A tyrosine on a β-strand stands out at this site on the DUF971 family protein from Collimonas, with other strands to one side and short helices nearby. The starting binder, an 88-residue minibinder, lays its own strand along the target's and rests two helices on the neighbouring surface.

Target sequence: MKQVDTLSYLRNSNLLEIIRLDGSCLQITGRKLRLACRCGDCCSDRQQDLPPVDAEPAFKVEAVEAVGSYGIRLFFEDGHNRGIYPWSYLEQIGDMDIERRLPI

Starting binder sequence: QIRIKSGAYKSVEDAKKFLSELIDEVKKVLKKNPKKPIFYFYEYRMILGYILADFKEDDEKKKAELKKHHKKELKKAFPKEYKKYLKQ

Modelled complex:
Amino acid sequence: MKQVDTLSYLRNSNLLEIIRLDGSCLQITGRKLRLACRCGDCCSDRQQDLPPVDAEPAFKVEAVEAVGSYGIRLFFEDGHNRGIYPWSYLEQIGDMDIERRLPI
Amino acid sequence: QIRIKSGAYKSVEDAKKFLSELIDEVKKVLKKNPKKPIFYFYEYRMILGYILADFKEDDEKKKAELKKHHKKELKKAFPKEYKKYLKQ
Repeated sequence: MKQVDTLSYLRNSNLLEIIRLDGSCLQITGRKLRLACRCGDCCSDRQQDLPPVDAEPAFKVEAVEAVGSYGIRLFFEDGHNRGIYPWSYLEQIGDMDIERRLPI
Repeated sequence: QIRIKSGAYKSVEDAKKFLSELIDEVKKVLKKNPKKPIFYFYEYRMILGYILADFKEDDEKKKAELKKHHKKELKKAFPKEYKKYLKQ
């Protein structure tokens, strides 16, 4: 796990940007963050094979809050705010970019 | 527009504090959805795994202490789920 230096949310692009201590950069879209949410509600929905959320506000991040020194909590415009994303999970989400782009 | 600079405290004390705050937040969520406690139990377990991945490899003593603390808090907060689903 690479150490995070800074995290910025780019509201106009709906993009989370992570700058690591070695200068490398990871960018994750709000849509990807919402689809990767691992809160209990989202995990329950996936276990029941419920269709993914498809409303536009569900994919737009309106606020980001640090959770201790280990991650962030995301607040989406549809009111969903239960997702906590540790730094290492954000790295895993970034590695998923290719698969999430293809199925359309 | 929103900037968060990492403080990078990789101490057991800070990790225990974070996990305690997390279990309090999960308890609040469970009040809203009491009929699905197992998924919130899994959420709590998953977050521990990612916190442990943030520790350096030579921090095995710190990791073991944190795992012990987490098991204790999990058992206290989710006794039924702990018995049924945390057993290997």

That tyrosine is the target's Y70. Every structure and outcome here is computed, with each mutation's effect inferred from a predicted complex rather than measured. Mutations are always in the binder, and each design is compared with the best so far, the incumbent.

## Design 1: Two loops and the second helix

Should A to Q at position 8, N to Q at position 33 and F to H at position 39 go into affinity maturation? They are optional, as predicted binding is about the same, and the incumbent stays.

The binder's F39 lies against the target's G40, C43, S44 and Q47. Histidine gives up C43 but hydrogen-bonds to Q47, plausibly an even trade. Loop position 8 only grazes the target's S69 either way, and position 33 makes no lasting contact.

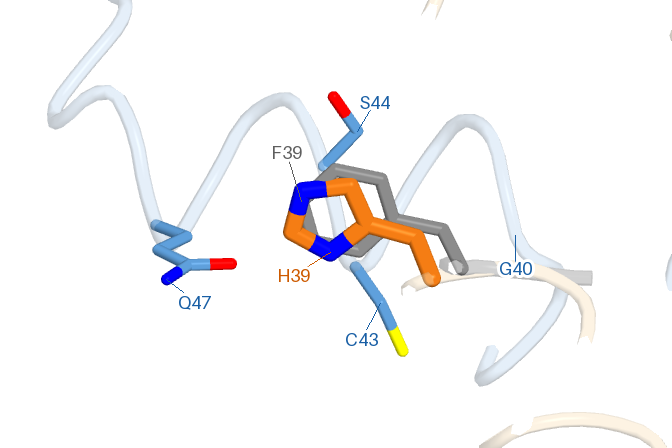
F to H at position 39 beside the target's G40, C43, S44 and Q47, with the old side chain gray, the new one orange and target residues blue. Here and below, any dashes link polar atoms that lie close in one sampled model; only those that persist from model to model count as bonds in the text.

## Design 2: Along the second helix

Is predicted binding diminished by E to N at position 43, Y to L at position 50 and D to M at position 54? Yes, and the incumbent stays.

The variant cannot be placed reliably, so only the old contacts offer clues. The binder's E43 hydrogen-bonds to the target's G40 backbone, while its Y50 covers P86, S88 and Y89 and hydrogen-bonds to Q92. Asparagine is shorter and uncharged, and leucine has neither ring nor hydroxyl. Either could matter more than replacing D54, which only brushes the target.

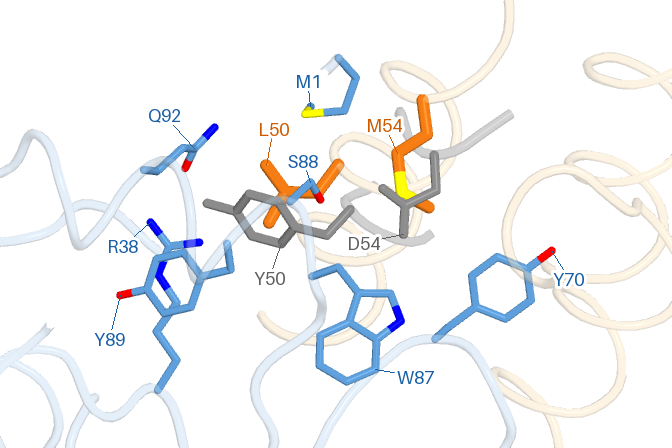
Y to L at position 50 and D to M at position 54, near the target's Y70, S88, Y89 and Q92.

## Design 3: Strand, loop and helix

Would I regret ordering I to V at position 2, A to Y at position 8 and M to F at position 46? No, predicted binding improves, and this becomes the incumbent.

Position 2 trades contact with the target's V64 for backbone pairing with its Y9. The binder's new Y8 reaches Q3 and hydrogen-bonds to the V4 backbone. F46 keeps methionine's contact with R38 and adds P86 and Y89, good partners for a flat ring. Any of these may outweigh the lost bond from the binder's S11 to the target's Y70.

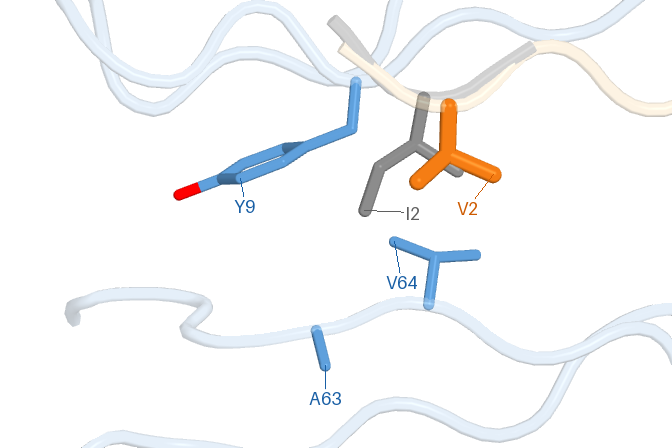
I to V at position 2, with the target's Y9, A63 and V64.

## Design 4: Position 47

Does I to Y at position 47 belong in affinity maturation? It is optional, since modelled binding seems unaffected, and it is not carried forward.

On the second helix, isoleucine touches the target's I84 and P86. Tyrosine stays against I84 and hydrogen-bonds to its backbone but lets go of P86. The polar gain may simply offset the nonpolar loss.

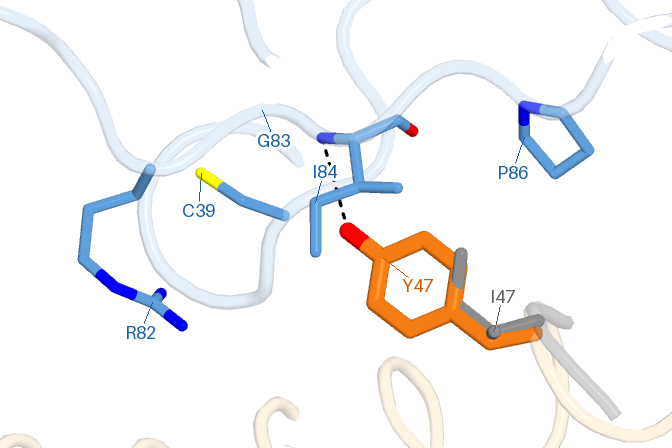
I to Y at position 47, with the target's R82, G83, I84 and P86.

## Design 5: Three tyrosines and the N-terminus

Is binding expected to weaken with Q to E at position 1, Y to F at position 8, Y to H at position 40 and Y to H at position 50? Yes, and the incumbent stays.

Each tyrosine loses its hydrogen bond: position 8 to the target's V4 backbone, position 40 to D41 and position 50 to Q92. H50 bonds to S88 and the Y89 backbone instead, and E1 makes only glancing contact. The binder's K5 also loses its salt bridge to the target's D5. Tyrosine's long reach and hydroxyl probably suit these spots, though no single loss can be blamed.

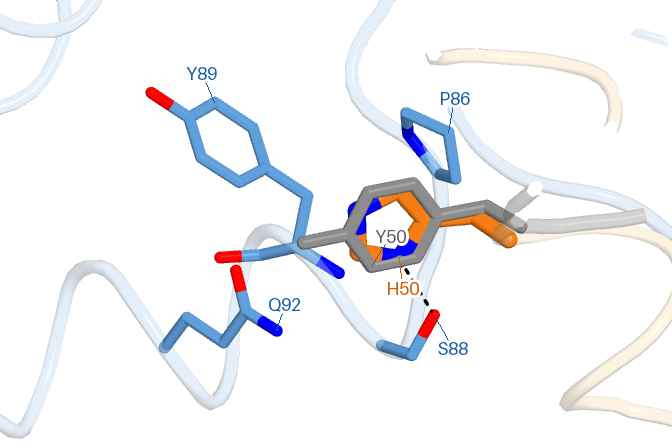
Y to H at position 50, with the target's P86, S88, Y89 and Q92.

## Design 6: Position 6

Would I be sorry to have ordered S to A at position 6? No, it is predicted to improve binding, and it becomes the incumbent.

This loop residue nestles against the target's V4, D5 and W87. Alanine keeps those contacts and the backbone pairing with D5, losing only serine's hydrogen bond to V4. A methyl group may suit a spot beside valine and tryptophan better than a hydroxyl, which is costly to strip of water.

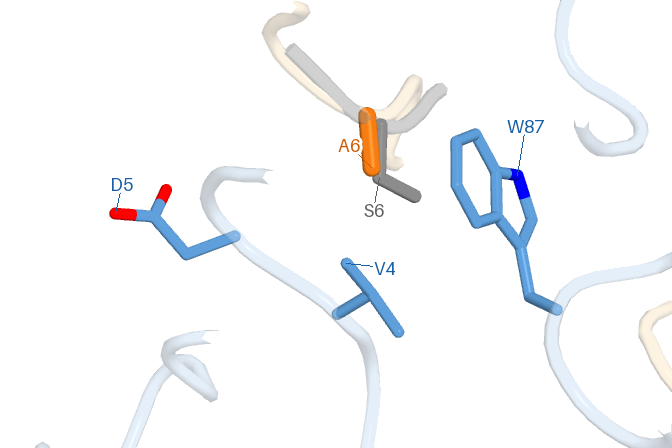
S to A at position 6, with the target's V4, D5 and W87.

## Design 7: Positions 5, 35 and 51

Should K to P at position 5, K to Y at position 35 and I to L at position 51 advance to affinity maturation? No, predicted binding falls sharply, and the incumbent stays.

No dependable complex emerges. Proline is the natural suspect: it removes the binder's salt bridge to the target's D5 and fits poorly in a strand. Loop residue K35 has no regular partner, and leucine is a mild change for I51, which touches the target's Y70.

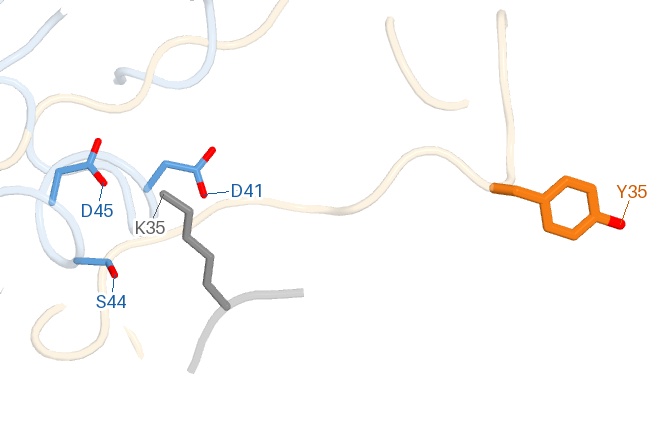
K to Y at position 35, overlaid on the earlier design's pose, near the target's D41, S44 and D45.

## Design 8: Position 9

Does Y to F at position 9 diminish predicted binding? Yes, greatly, and the incumbent stays.

The binder's Y9, in the loop after the strand, only skims the target's S69, yet removing its hydroxyl leaves the model unsure where the binder sits. The contacts do not explain this. The hydroxyl might help hold the loop in shape.

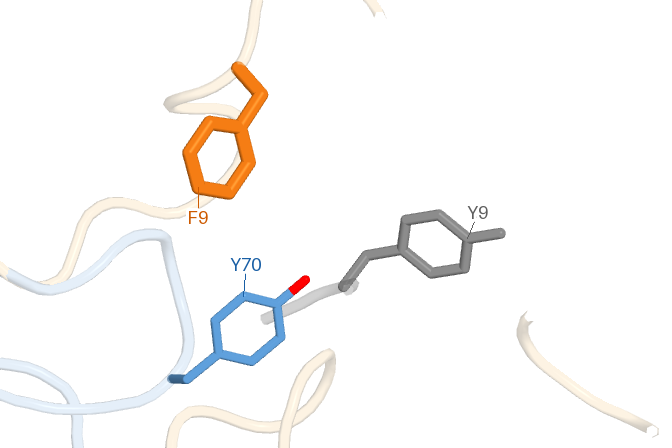
Y to F at position 9, overlaid on the earlier design's pose, beside the target's Y70.

## Design 9: The N-terminus and the second helix

Would I regret ordering Q to N at position 1, I to Y at position 47, I to L at position 51 and K to Q at position 56? No, computed binding is stronger, and all four enter the new incumbent.

N1 hydrogen-bonds to the target's R11 backbone, where glutamine made little contact. Y47 gives up P86 but now meets Y70 through both packing and a backbone hydrogen bond. L51 keeps its contact with Y70, and Q56 brushes Q3. The binder's G7 and Y8 also engage W87, and its Y9 bonds to the S69 backbone, while A15 loses its bond to Y70 and E25 its salt bridge to R82.

Y47 alone changed little earlier, so the gain probably depends on its companions. L51 is evidently tolerated here, which points further toward the proline in design 7.

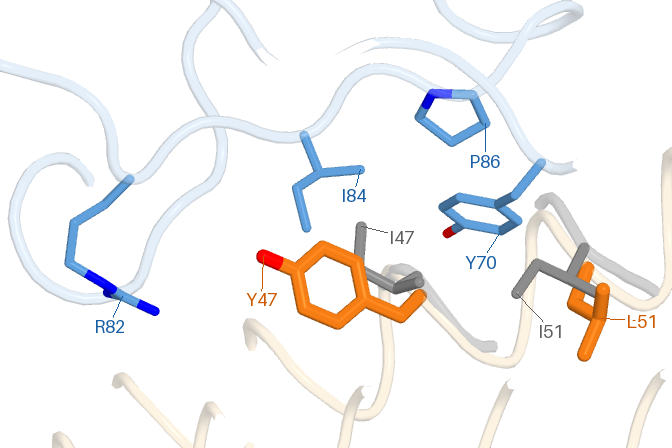
I to Y at position 47 and I to L at position 51, with the target's Y70, R82, I84 and P86.

## Design 10: Positions 7, 38 and 48

Are G to A at position 7, I to K at position 38 and L to F at position 48 worth taking into affinity maturation? Yes, they are predicted to boost binding and give a new incumbent.

A7 keeps glycine's backbone bond to the target's W87, adds contact with S69 and may stiffen the loop. K38 just reaches Q47, and position 48 stays off the interface. The binder's E25 switches its salt bridge from R73 to R82, Y40 meets R82, and Y47 bonds to the I84 backbone, while F46 leaves P86. The credit cannot be divided among the mutations.

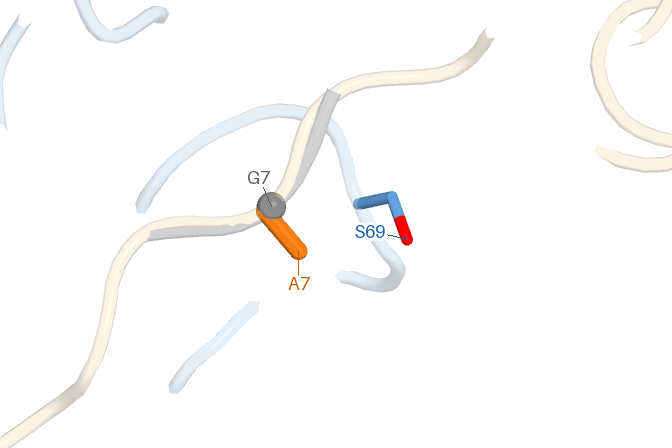
G to A at position 7, beside the target's S69.

## Design 11: The third helix

Is modelled binding reduced by E to N at position 73? Yes, by a wide margin, and the incumbent stays.

Neither side chain makes lasting contact with the target, yet the binder shifts. Its N1 loses the bond to R11, and I4 leaves E65 and meets W87. Direct contacts offer no cause. Asparagine favors helices less than glutamate does, so the effect may travel through the binder's fold.

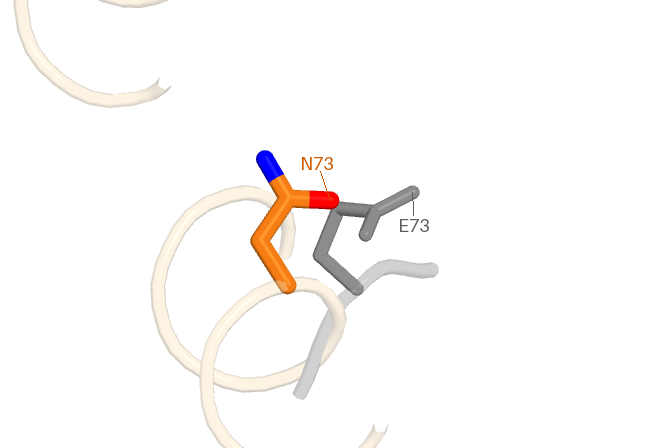
E to N at position 73, with no target residue close enough to draw.

## Design 12: The strand and the second helix

Would I regret ordering R to S at position 3, I to S at position 4, F to Y at position 46 and D to Q at position 54? Probably, as predicted binding is far worse, and the incumbent stays.

The variant's placement is uncertain. In the incumbent, R3 rests on the target's T6, and I4 pairs with the L7 backbone while covering E65 and A66. Serine offers less surface and less strand preference than isoleucine. F46 sits against R38 and Y89, and D54 now hydrogen-bonds to S88, so the helix mutations could also contribute.

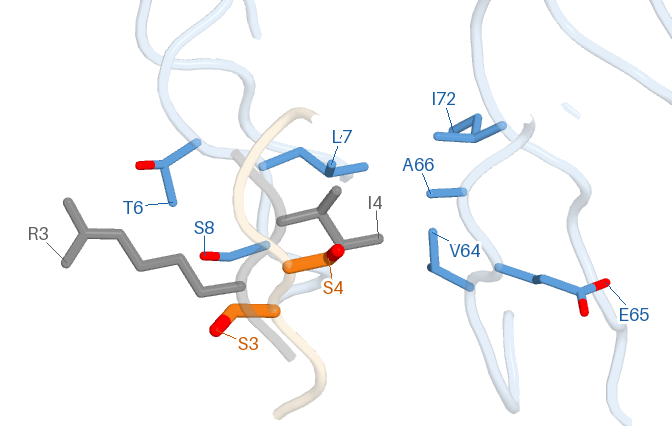
I to S at position 4 and R to S at position 3, with the target's T6, L7, E65 and A66.

## Design 13: Positions 6, 8 and 54

Should A to W at position 6, Y to N at position 8 and D to I at position 54 go into affinity maturation? No, they seem to undermine predicted binding severely, and the incumbent stays.

The model finds no convincing arrangement. Tryptophan may be too large for alanine's niche by the target's V4, D5 and W87. Asparagine removes the ring that touches W87, and isoleucine cannot make aspartate's hydrogen bonds to S88.

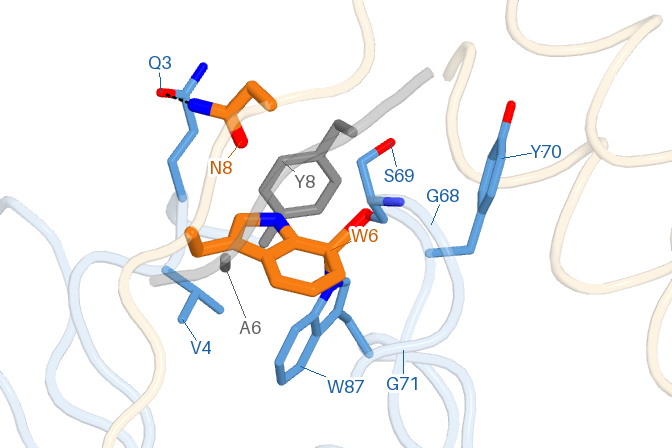
A to W at position 6 and Y to N at position 8, with the target's Q3, V4, S69 and W87.

## Design 14: The N-terminal segment

Is predicted binding diminished by N to D at position 1, R to M at position 3, K to R at position 5 and A to V at position 6? Yes, steeply, and the incumbent stays.

Again the docking is unreliable. Aspartate lacks the amide with which N1 can donate a hydrogen bond to the target's R11 backbone, and branched valine may crowd the niche by W87. Methionine could still touch T6 and arginine could still pair with D5, so they seem less likely causes.

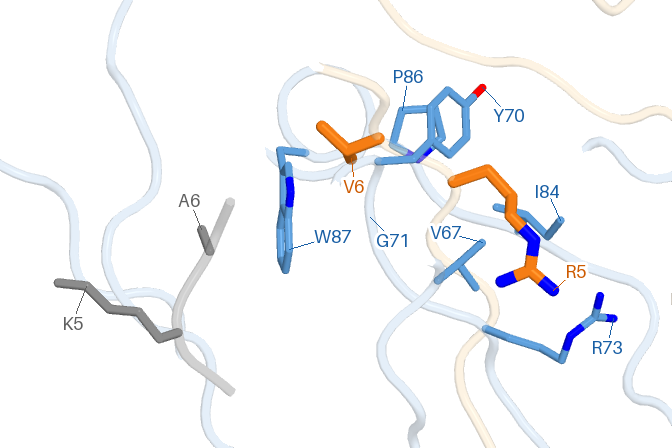
A to V at position 6 and K to R at position 5, overlaid on the earlier design's pose, with the target's V67, Y70, P86 and W87.

## Design 15: The loop and two helices

Would I be sorry to have ordered Y to P at position 8, F to R at position 18, K to F at position 38 and E to I at position 43? Probably, since computed binding drops a long way, and the incumbent stays.

P8 touches the target's Q3 but loses V4 and W87, and neighbouring A7 lets go of S69 and W87. R18 abandons phenylalanine's nonpolar patch on V67 and Y70 for S69. I43 touches R38 and C43 but forfeits glutamate's bond to G40 and salt bridge to R82. F38 finds no partner. Several poor chemical matches probably add up.

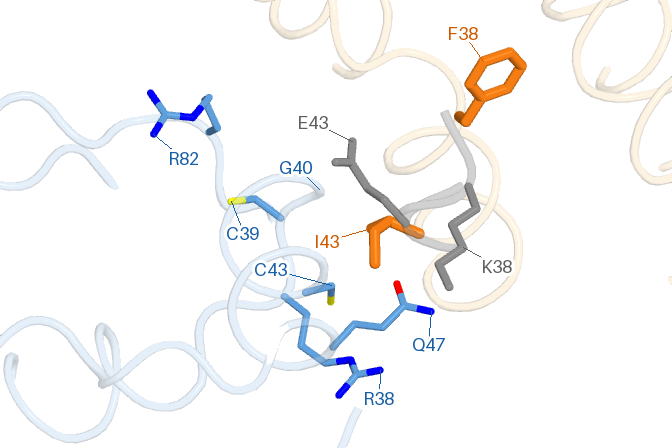
E to I at position 43 and K to F at position 38, with the target's R38, G40, C43, Q47 and R82.

## Design 16: Positions 3, 24 and 62

Do R to T at position 3, D to K at position 24 and K to E at position 62 merit affinity maturation? They are optional, with predicted binding about level, and the incumbent stays.

T3 exchanges arginine's contact with the target's T6 for a hydrogen bond to S8, and the binder's Q56 gains one to Q3. Threonine suits strands, which may explain the tolerance. Both charge reversals lie on helices, away from the interface.

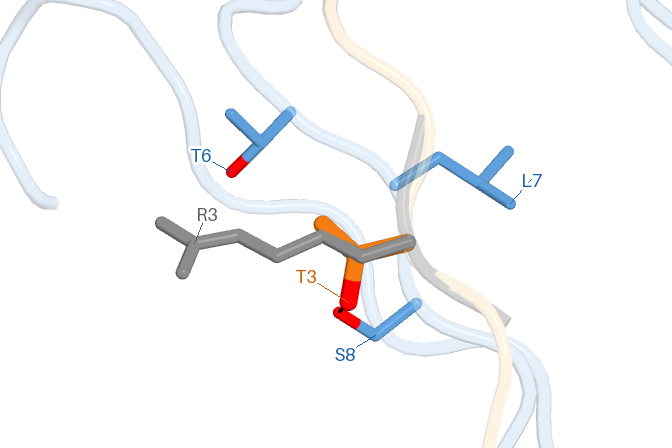
R to T at position 3, with the target's T6, L7 and S8.

## What the target wants

The overall best is design 10, which accumulates the mutations of designs 3, 6, 9 and 10. Its modelled interface is confident, and it is predicted to bind far better than the starting binder.

Final binder sequence: NVRIKAAYYKSVEDAKKFLSELIDEVKKVLKKNPKKPKFYFYEYRFYFGYLLADFQEDDEKKKAELKKHHKKELKKAFPKEYKKYLKQ

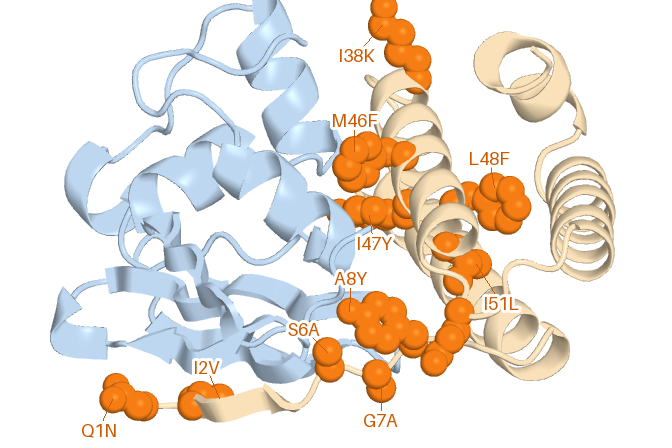
The final complex, with the target pale blue, the binder pale orange and side chains that differ from the start as orange spheres.

The predictions favor a binder whose V2, I4 and A6 pair by their backbones with the target's Y9, L7 and D5, with K5 supplying a positive charge opposite D5. In the loop, they favor small alanines at positions 6 and 7 and tyrosines at 8 and 9, around the target's W87 and S69. The clearest single-mutation evidence is for alanine at 6 and the hydroxyl at 9.

On the helices, the favored designs surround the target's Y70 with the binder's F18, Y50 and L51, with Y47 beside I84 and F46 against R38 and Y89. Acidic E25 and E43 face R82, while Y40, Y50 and D54 hydrogen-bond to D41, Q92 and S88. Positions 3 and 39 appear more flexible.

The predictions argue against replacing Y9 with phenylalanine or the binder's distant E73 with asparagine. On weaker evidence from combined mutations, they also discourage proline in the strand or loop, bulk at position 6, a small polar residue at 4, a charge at 18 and removing the acids at 43 and 54.